Designing a minibinder against a DUF5648 protein

A tyrosine on a β-strand, one of several aromatic rings in the area, is the most distinctive residue of this site, which spans strands, loops and a short helical stretch. The target is a DUF5648 domain-containing protein from the fungus Hypholoma sublateritium, possibly just one domain of it. All structures and binding effects here are computed; none is measured.

Target sequence: MSGLQSVPFLQLYNATEEDHFYTASQSEANDAINDHGYTAERSTCNIFTQQYAGTIPLYRLFNSVIVDHFYTTDTTQVSNAINDHQYSLEGISGYVYADASYSGSQPFYRMYSSAATDHYYTSDPTDRAIAINSDGYQDEGITAYVPPATASN

Starting binder: QLLNDAEYEKKGKPVRQDMNKPLSQLREILESGLTYPETQAYNQALMDRLEELVEQQKKLEKLFPQPKTGTKKERAKRQEKQIKKRKAQQ

Backbone model:
Amino acid sequence: MSGLQSVPFLQLYNATEEDHFYTASQSEANDAINDHGYTAERSTCNIFTQQYAGTIPLYRLFNSVIVDHFYTTDTTQVSNAINDHQYSLEGISGYVYADASYSGSQPFYRMYSSAATDHYYTSDPTDRAIAINSDGYQDEGITAYVPPATASN
Amino acid sequence: QLLNDAEYEKKGKPVRQDMNKPLSQLREILESGLTYPETQAYNQALMDRLEELVEQQKKLEKLFPQPKTGTKKERAKRQEKQIKKRKAQQ
Repeated sequence: MSGLQSVPFLQLYNATEEDHFYTASQSEANDAINDHGYTAERSTCNIFTQQYAGTIPLYRLFNSVIVDHFYTTDTTQVSNAINDHQYSLEGISGYVYADASYSGSQPFYRMYSSAATDHYYTSDPTDRAIAINSDGYQDEGITAYVPPATASN
Repeated sequence: QLLNDAEYEKKGKPVRQDMNKPLSQLREILESGLTYPETQAYNQALMDRLEELVEQQKKLEKLFPQPKTGTKKERAKRQEKQIKKRKAQQ
């Protein structure tokens, strides 16, 4: 049986705008680096680029005033971001699991800093602990369950 | 090579302003027959809800354009005031 295909969920950071940006598209990542002041960071997970059984879309939203990318599978959160917080829906970043039913999957944690106006996501529990304990982020729970990062050959 | 040249040339620019992209992606999934049963109902309900919200957001963006002058803190403060003003009109 063929395995599920996943790719790195690329993680980028703009220190001037204090914004974390995530994409499965290398061309989007390159544009962010070359044209928008982002720097690549270590990716902590993979994401599916096609919808497999049990997976759902991970939506990406953007508020261009505060410069914040927001990711969620939850349609109520999508609605609230658009209606109450002036985010624009940019599209589907990829496909993920809604819960831990996939035994190889891992949590994709979300955190928020009101000082930075930044949503920060990671599957790395050390990165999460630093964000919460040292960098002023508040824990907002698990956004999705994602495939683990792929080691290179 | 950091760039995927073919992907970059095909897209040209990031699609940041396409308010219809998520609806198009979701419609394509629903029409393809590749959607598994447990996700079809979820995607259909989302389609109906998002069509309404995307149109509402387009109207609000026209009424309350968001210039990017000032520091990030100043921009966030102005946006917060605009959101409160918008909600008070409802």

The binder has 90 residues, and the model cannot place it on the target with confidence at the outset. Each round makes its substitutions on the best design so far and is judged against that design.

1. E7Q+Y42D removes a charge from the binder's first helix and trades a ring for a carboxylate in its third. Neither old residue has contacts we can trust, since the pose is unsettled. Predicted binding under the pair is impaired. The variant has no reliable placement either, so we cannot say which substitution hurts or why. Both are dropped.

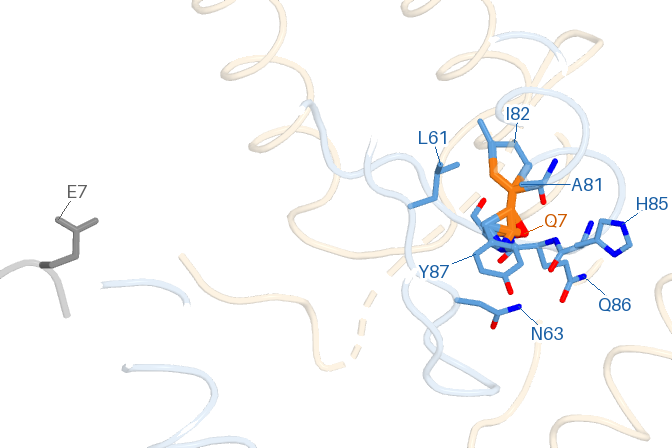
E7Q near target L61, N63, I82 and Y87, with the old binder laid onto the new pose; in the close-ups the old side chain is gray, the new one orange and target residues blue. Only one of the repeated predictions is pictured each time, with dashes for its possible hydrogen bonds; the text goes by what most predictions agree on, which may be fewer bonds.

2. E61D shortens an acidic side chain in helix 3 by one methylene, again with no dependable contacts to start from. Predicted affinity is reduced, and the pose stays uncertain. Aspartate has less reach and suits a helix less well than glutamate, and either could matter. E61 stays.

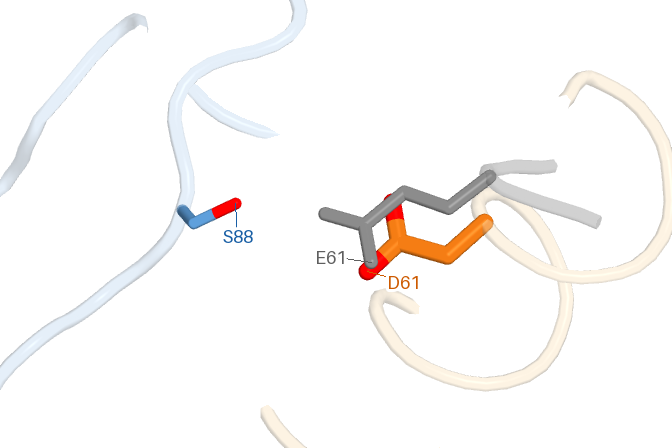
E61D beside target S88.

3. Y36D puts a small acid in place of a tyrosine, whose partners are likewise unknown, in the loop between helices 2 and 3. My read of the prediction is a gain in affinity. The binder now has a credible pose, with D36 grazing target A53 and G54. So light a contact hardly explains the gain; perhaps the ring was too bulky to let this loop approach the target's. This becomes the best design so far.

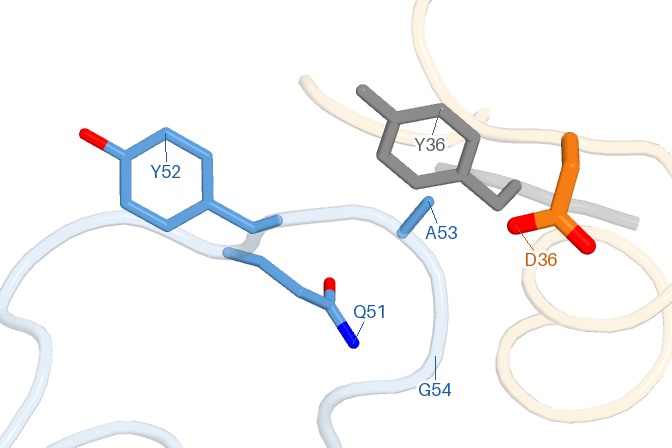
Y36D with target Q51, Y52, A53 and G54.

4. Q57K changes a helix 3 glutamine that lies against target I82, S88 and L89 and hydrogen bonds to the L89 backbone. Computed affinity worsens, and the pose becomes unreliable again. An amide can both donate and accept hydrogen bonds, whereas lysine only donates and would bring a charge up against greasy side chains. That mismatch is the likely cost, and Q57 is retained.

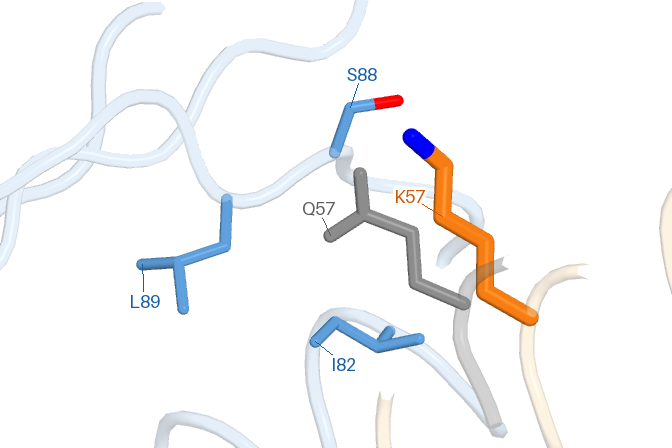
Q57K with target I82, S88 and L89.

5. L34P alters a leucine in the same loop as D36, one with no lasting contact with the target. Binding is predicted to improve. P34 settles against target Q51, Y52 and A53, and helix 2 adjusts: binder Q25 now packs against target I92 and hydrogen bonds to its backbone, while binder P22 trades I92 for L89. Binder V15 and M19 lose their contacts with target R60 and L89. Proline probably stiffens the loop while offering a compact nonpolar surface. It is carried forward.

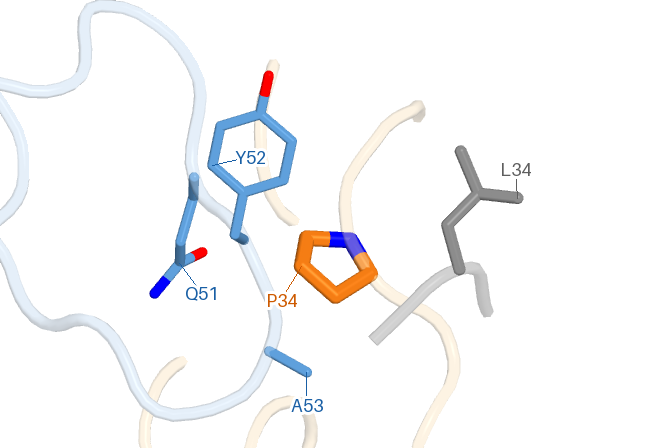
L34P with target Q51, Y52 and A53.

6. F64H swaps one ring for a more polar one in the loop after helix 3, where phenylalanine only brushes target Q86. Modelled affinity is essentially unchanged. H64 finds no steady partner, although binder R75 picks up target V65. The phenyl ring seems to have been contributing little, and the design keeps F64.

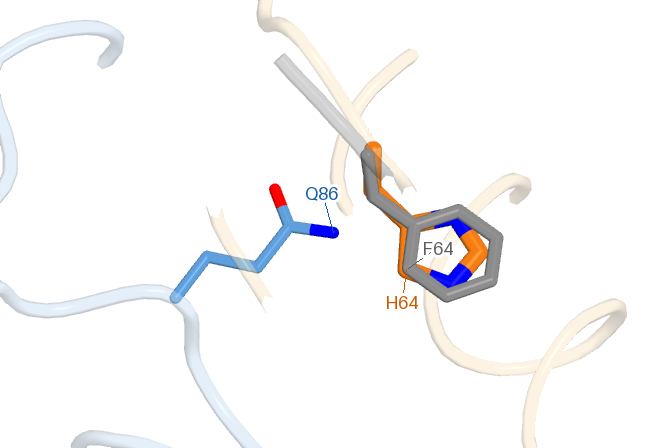
F64H beside target Q86.

7. L53I moves the branch point of a helix 3 side chain that rests on V78 and S79 in the target's helix. I read the model as showing a gain in affinity. I53 touches the same residues. Elsewhere binder R75 meets target V65, Q56 loses its hydrogen bond to target N83, and Q57 stops packing on target L89. Isoleucine may fit the surface more snugly, but the contacts alone do not account for the gain. I53 is kept.

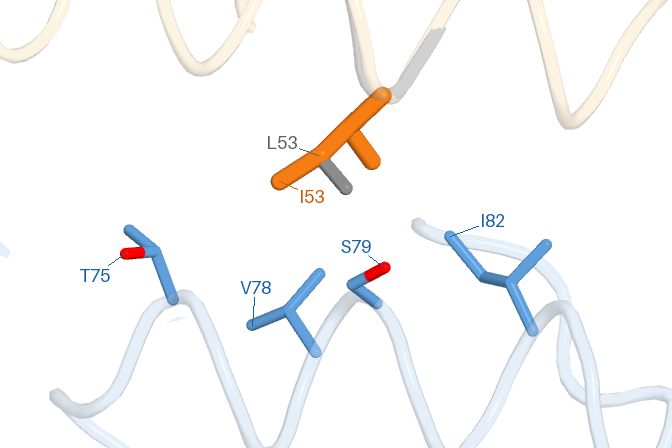
L53I with target T75, V78, S79 and I82.

8. I29S+E51A shrinks two side chains: I29 in helix 2, which leans on target Y95, and E51 in helix 3, which has no steady partner. Predicted affinity goes up. S29 hydrogen bonds to Y95 and packs against target Q51, while binder A51 stays out of the interface and binder K72 lets go of target I66. A hydroxyl plausibly suits this polar spot, but alanine could also help by stabilizing its helix, so the credit stays with the pair. Both go forward.

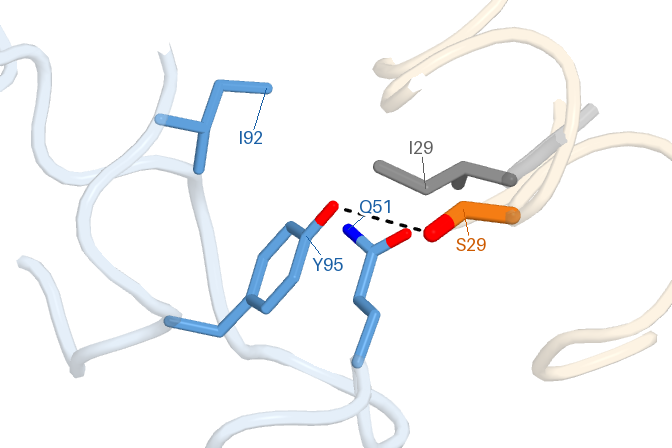
I29S with target Q51, I92 and Y95.

9. Q17K adds a positive charge in the loop before helix 2, where the glutamine holds no consistent contact. Computed binding is preserved. K17 just reaches target S88, binder L46 meets target Y59, and binder K72 regains I66, all without net benefit. The position is probably too peripheral for this charge to matter, and Q17 stays.

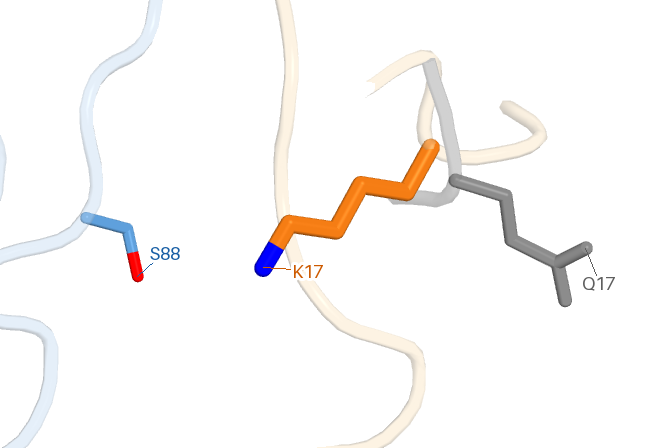
Q17K beside target S88.

10. L26I+R49T introduces two β-branched residues. L26 in helix 2 skims target I92, and R49 in helix 3 packs against target T75. Affinity is predicted to fall. The binder shifts on the target: I26 now sits against Y59, G91 and I92, but T49 scarcely reaches T75. Binder Y8 and L30 find target H36 and Y95, P22 moves from G91 to E90, and Q25 loses both its packing and its backbone hydrogen bond at I92. The new contacts apparently fail to repay the lost ones, though neither substitution can be blamed alone. Both are discarded.

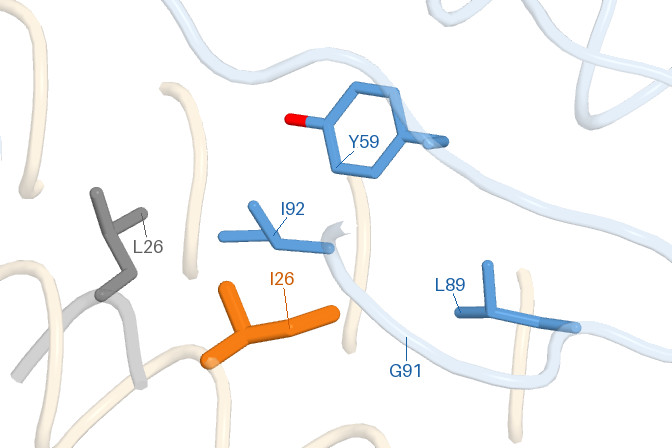
L26I with target Y59, L89, G91 and I92.

11. Q1R changes the binder's N-terminal residue, which has no regular partner on the target. The prediction looks to me like no real difference in affinity. R1 is equally unengaged, as one might expect of a loose chain end, and binder L46 again meets target Y59 to no clear advantage. Q1 remains.

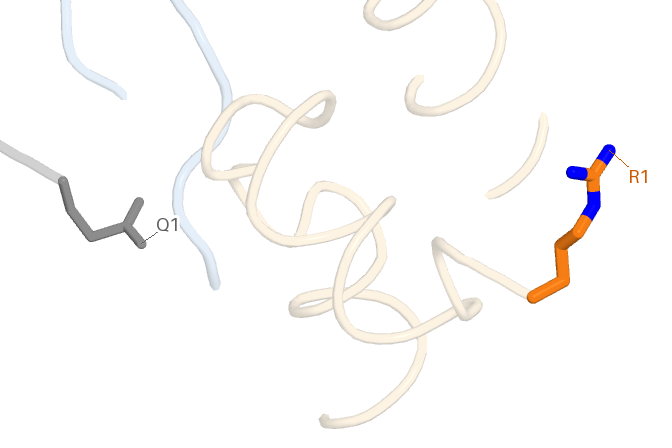
Q1R, with the old binder laid onto the new pose and no target residue close enough to draw.

12. F64L+R86Y returns to the loop after helix 3 and also changes helix 4. In the best design so far, neither F64 nor R86 makes a stable contact. Computed affinity improves. L64 packs against target Q86 and hydrogen bonds to it through its own backbone, while binder Y86 finds no partner. Helix 4 engages further, with K72 back on target I66 and K87 forming a salt bridge to target D84. Leucine may let the loop sit closer than either the phenylalanine or histidine ring does, but it is not tested apart from R86Y. The pair is adopted.

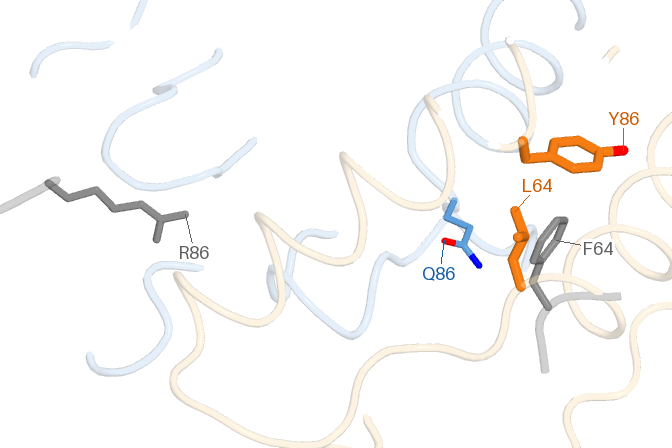
R86Y and F64L with target Q86, the old binder laid onto the new pose.

13. S29N+A76M enlarges two side chains. S29 now hydrogen bonds to both Q51 and Y95 of the target, and A76 in helix 4 lightly touches target V65 and I66. Modelled binding under the pair is impaired. N29 keeps serine's contacts, and M76 packs against V65. Nearby, binder Q66 gains hydrogen bonds to target S64 and the Q86 backbone, but binder L64 and Q82 lose theirs to Q86, and Q79 loses its bond to target N63. I suspect the methionine's bulk displaces this polar network, although a cost from asparagine cannot be excluded. Neither is kept.

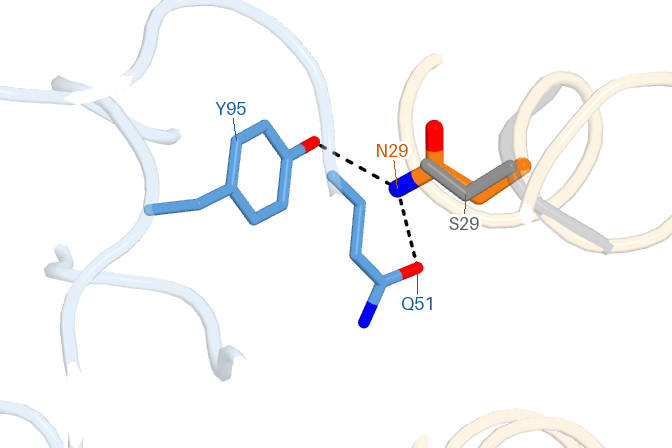
S29N with target Q51 and Y95.

14. Q1I places a hydrophobic residue at the unengaged N-terminus. Predicted affinity is about the same. I1 makes only glancing contact with target F21 and E28, presumably burying too little surface to matter. Q1 stays.

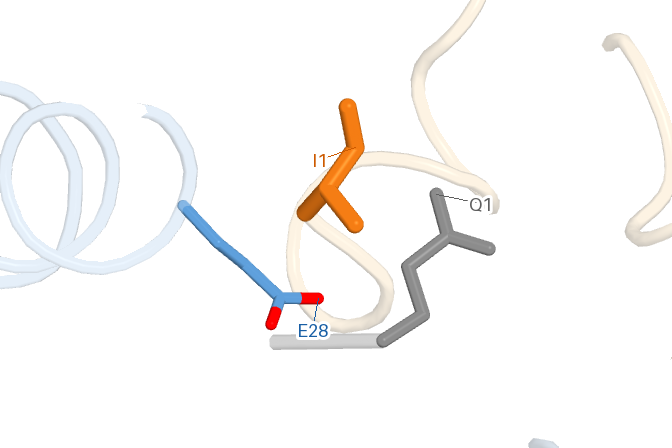
Q1I near target E28, with the old binder laid onto the new pose.

15. L50P replaces a leucine in the middle of helix 3 that packs against target Y59. Here I read a large predicted loss in affinity. The model can no longer place the binder with confidence. Proline removes leucine's reach toward the ring and lacks the backbone NH a helix needs, so it probably also distorts the helix that carries much of the interface. L50 is retained.

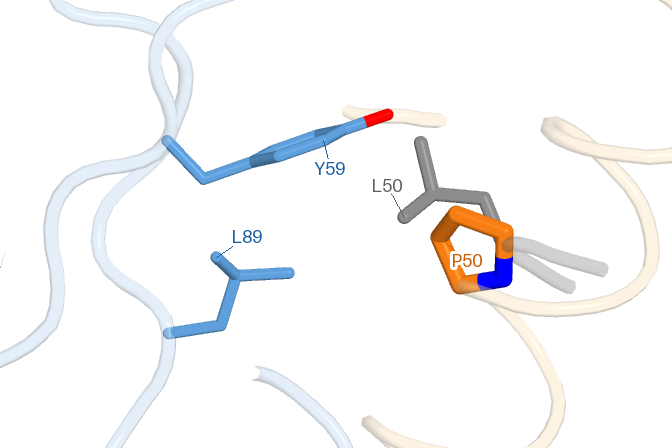
L50P with target Y59 and L89.

The best design overall comes from round 12 and carries I29S+L34P+Y36D+E51A+L53I+F64L+R86Y. Its predicted binding is far better than that of the start, and its interface is modelled with confidence.

Final binder: QLLNDAEYEKKGKPVRQDMNKPLSQLRESLESGPTDPETQAYNQALMDRLAEIVEQQKKLEKLLPQPKTGTKKERAKRQEKQIKKYKAQQ

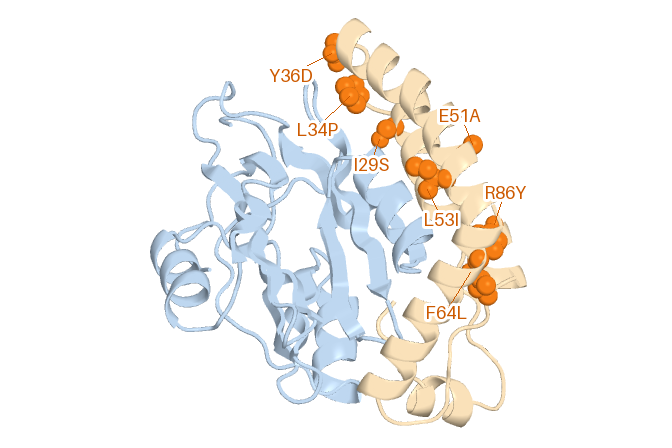
The final complex, with the target pale blue, the binder pale orange and side chains that differ from the start shown as orange spheres.

The predictions favor an unbroken helix 3 with a largely nonpolar face. Binder Y42, L46 and L50 cover target I56, P57 and Y59, while R49, I53 and L60 lie along the target helix from T75 to N83, with isoleucine preferred to leucine at 53. Position 57 favors glutamine, which bonds to the target's L89 backbone, and E61 reaches target S88. Several of these residues, including L46 and L60, are never varied, so their roles rest on the modelled structure alone.

Beside that helix, the models favor compact residues facing the target's Q51 to G54 loop: proline at binder position 34 and aspartate at 36. Serine at 29, introduced together with E51A, bonds to target Q51 and Y95, and binder Q25 holds the I92 backbone. On the other flank, leucine at 64, introduced with R86Y, meets target Q86. Helix 4 adds polar partners, with Q79 and Q82 bonding to target N63 and Q86, and K72 and K87 pairing with target E17 and D84.

The predictions argue against proline at binder position 50, lysine at 57 and a tyrosine at 36. They also disfavor paired substitutions that add packing while giving up hydrogen bonds to target I92, N63 or Q86. The substitutions tried at binder positions 1 and 17 make little computed difference.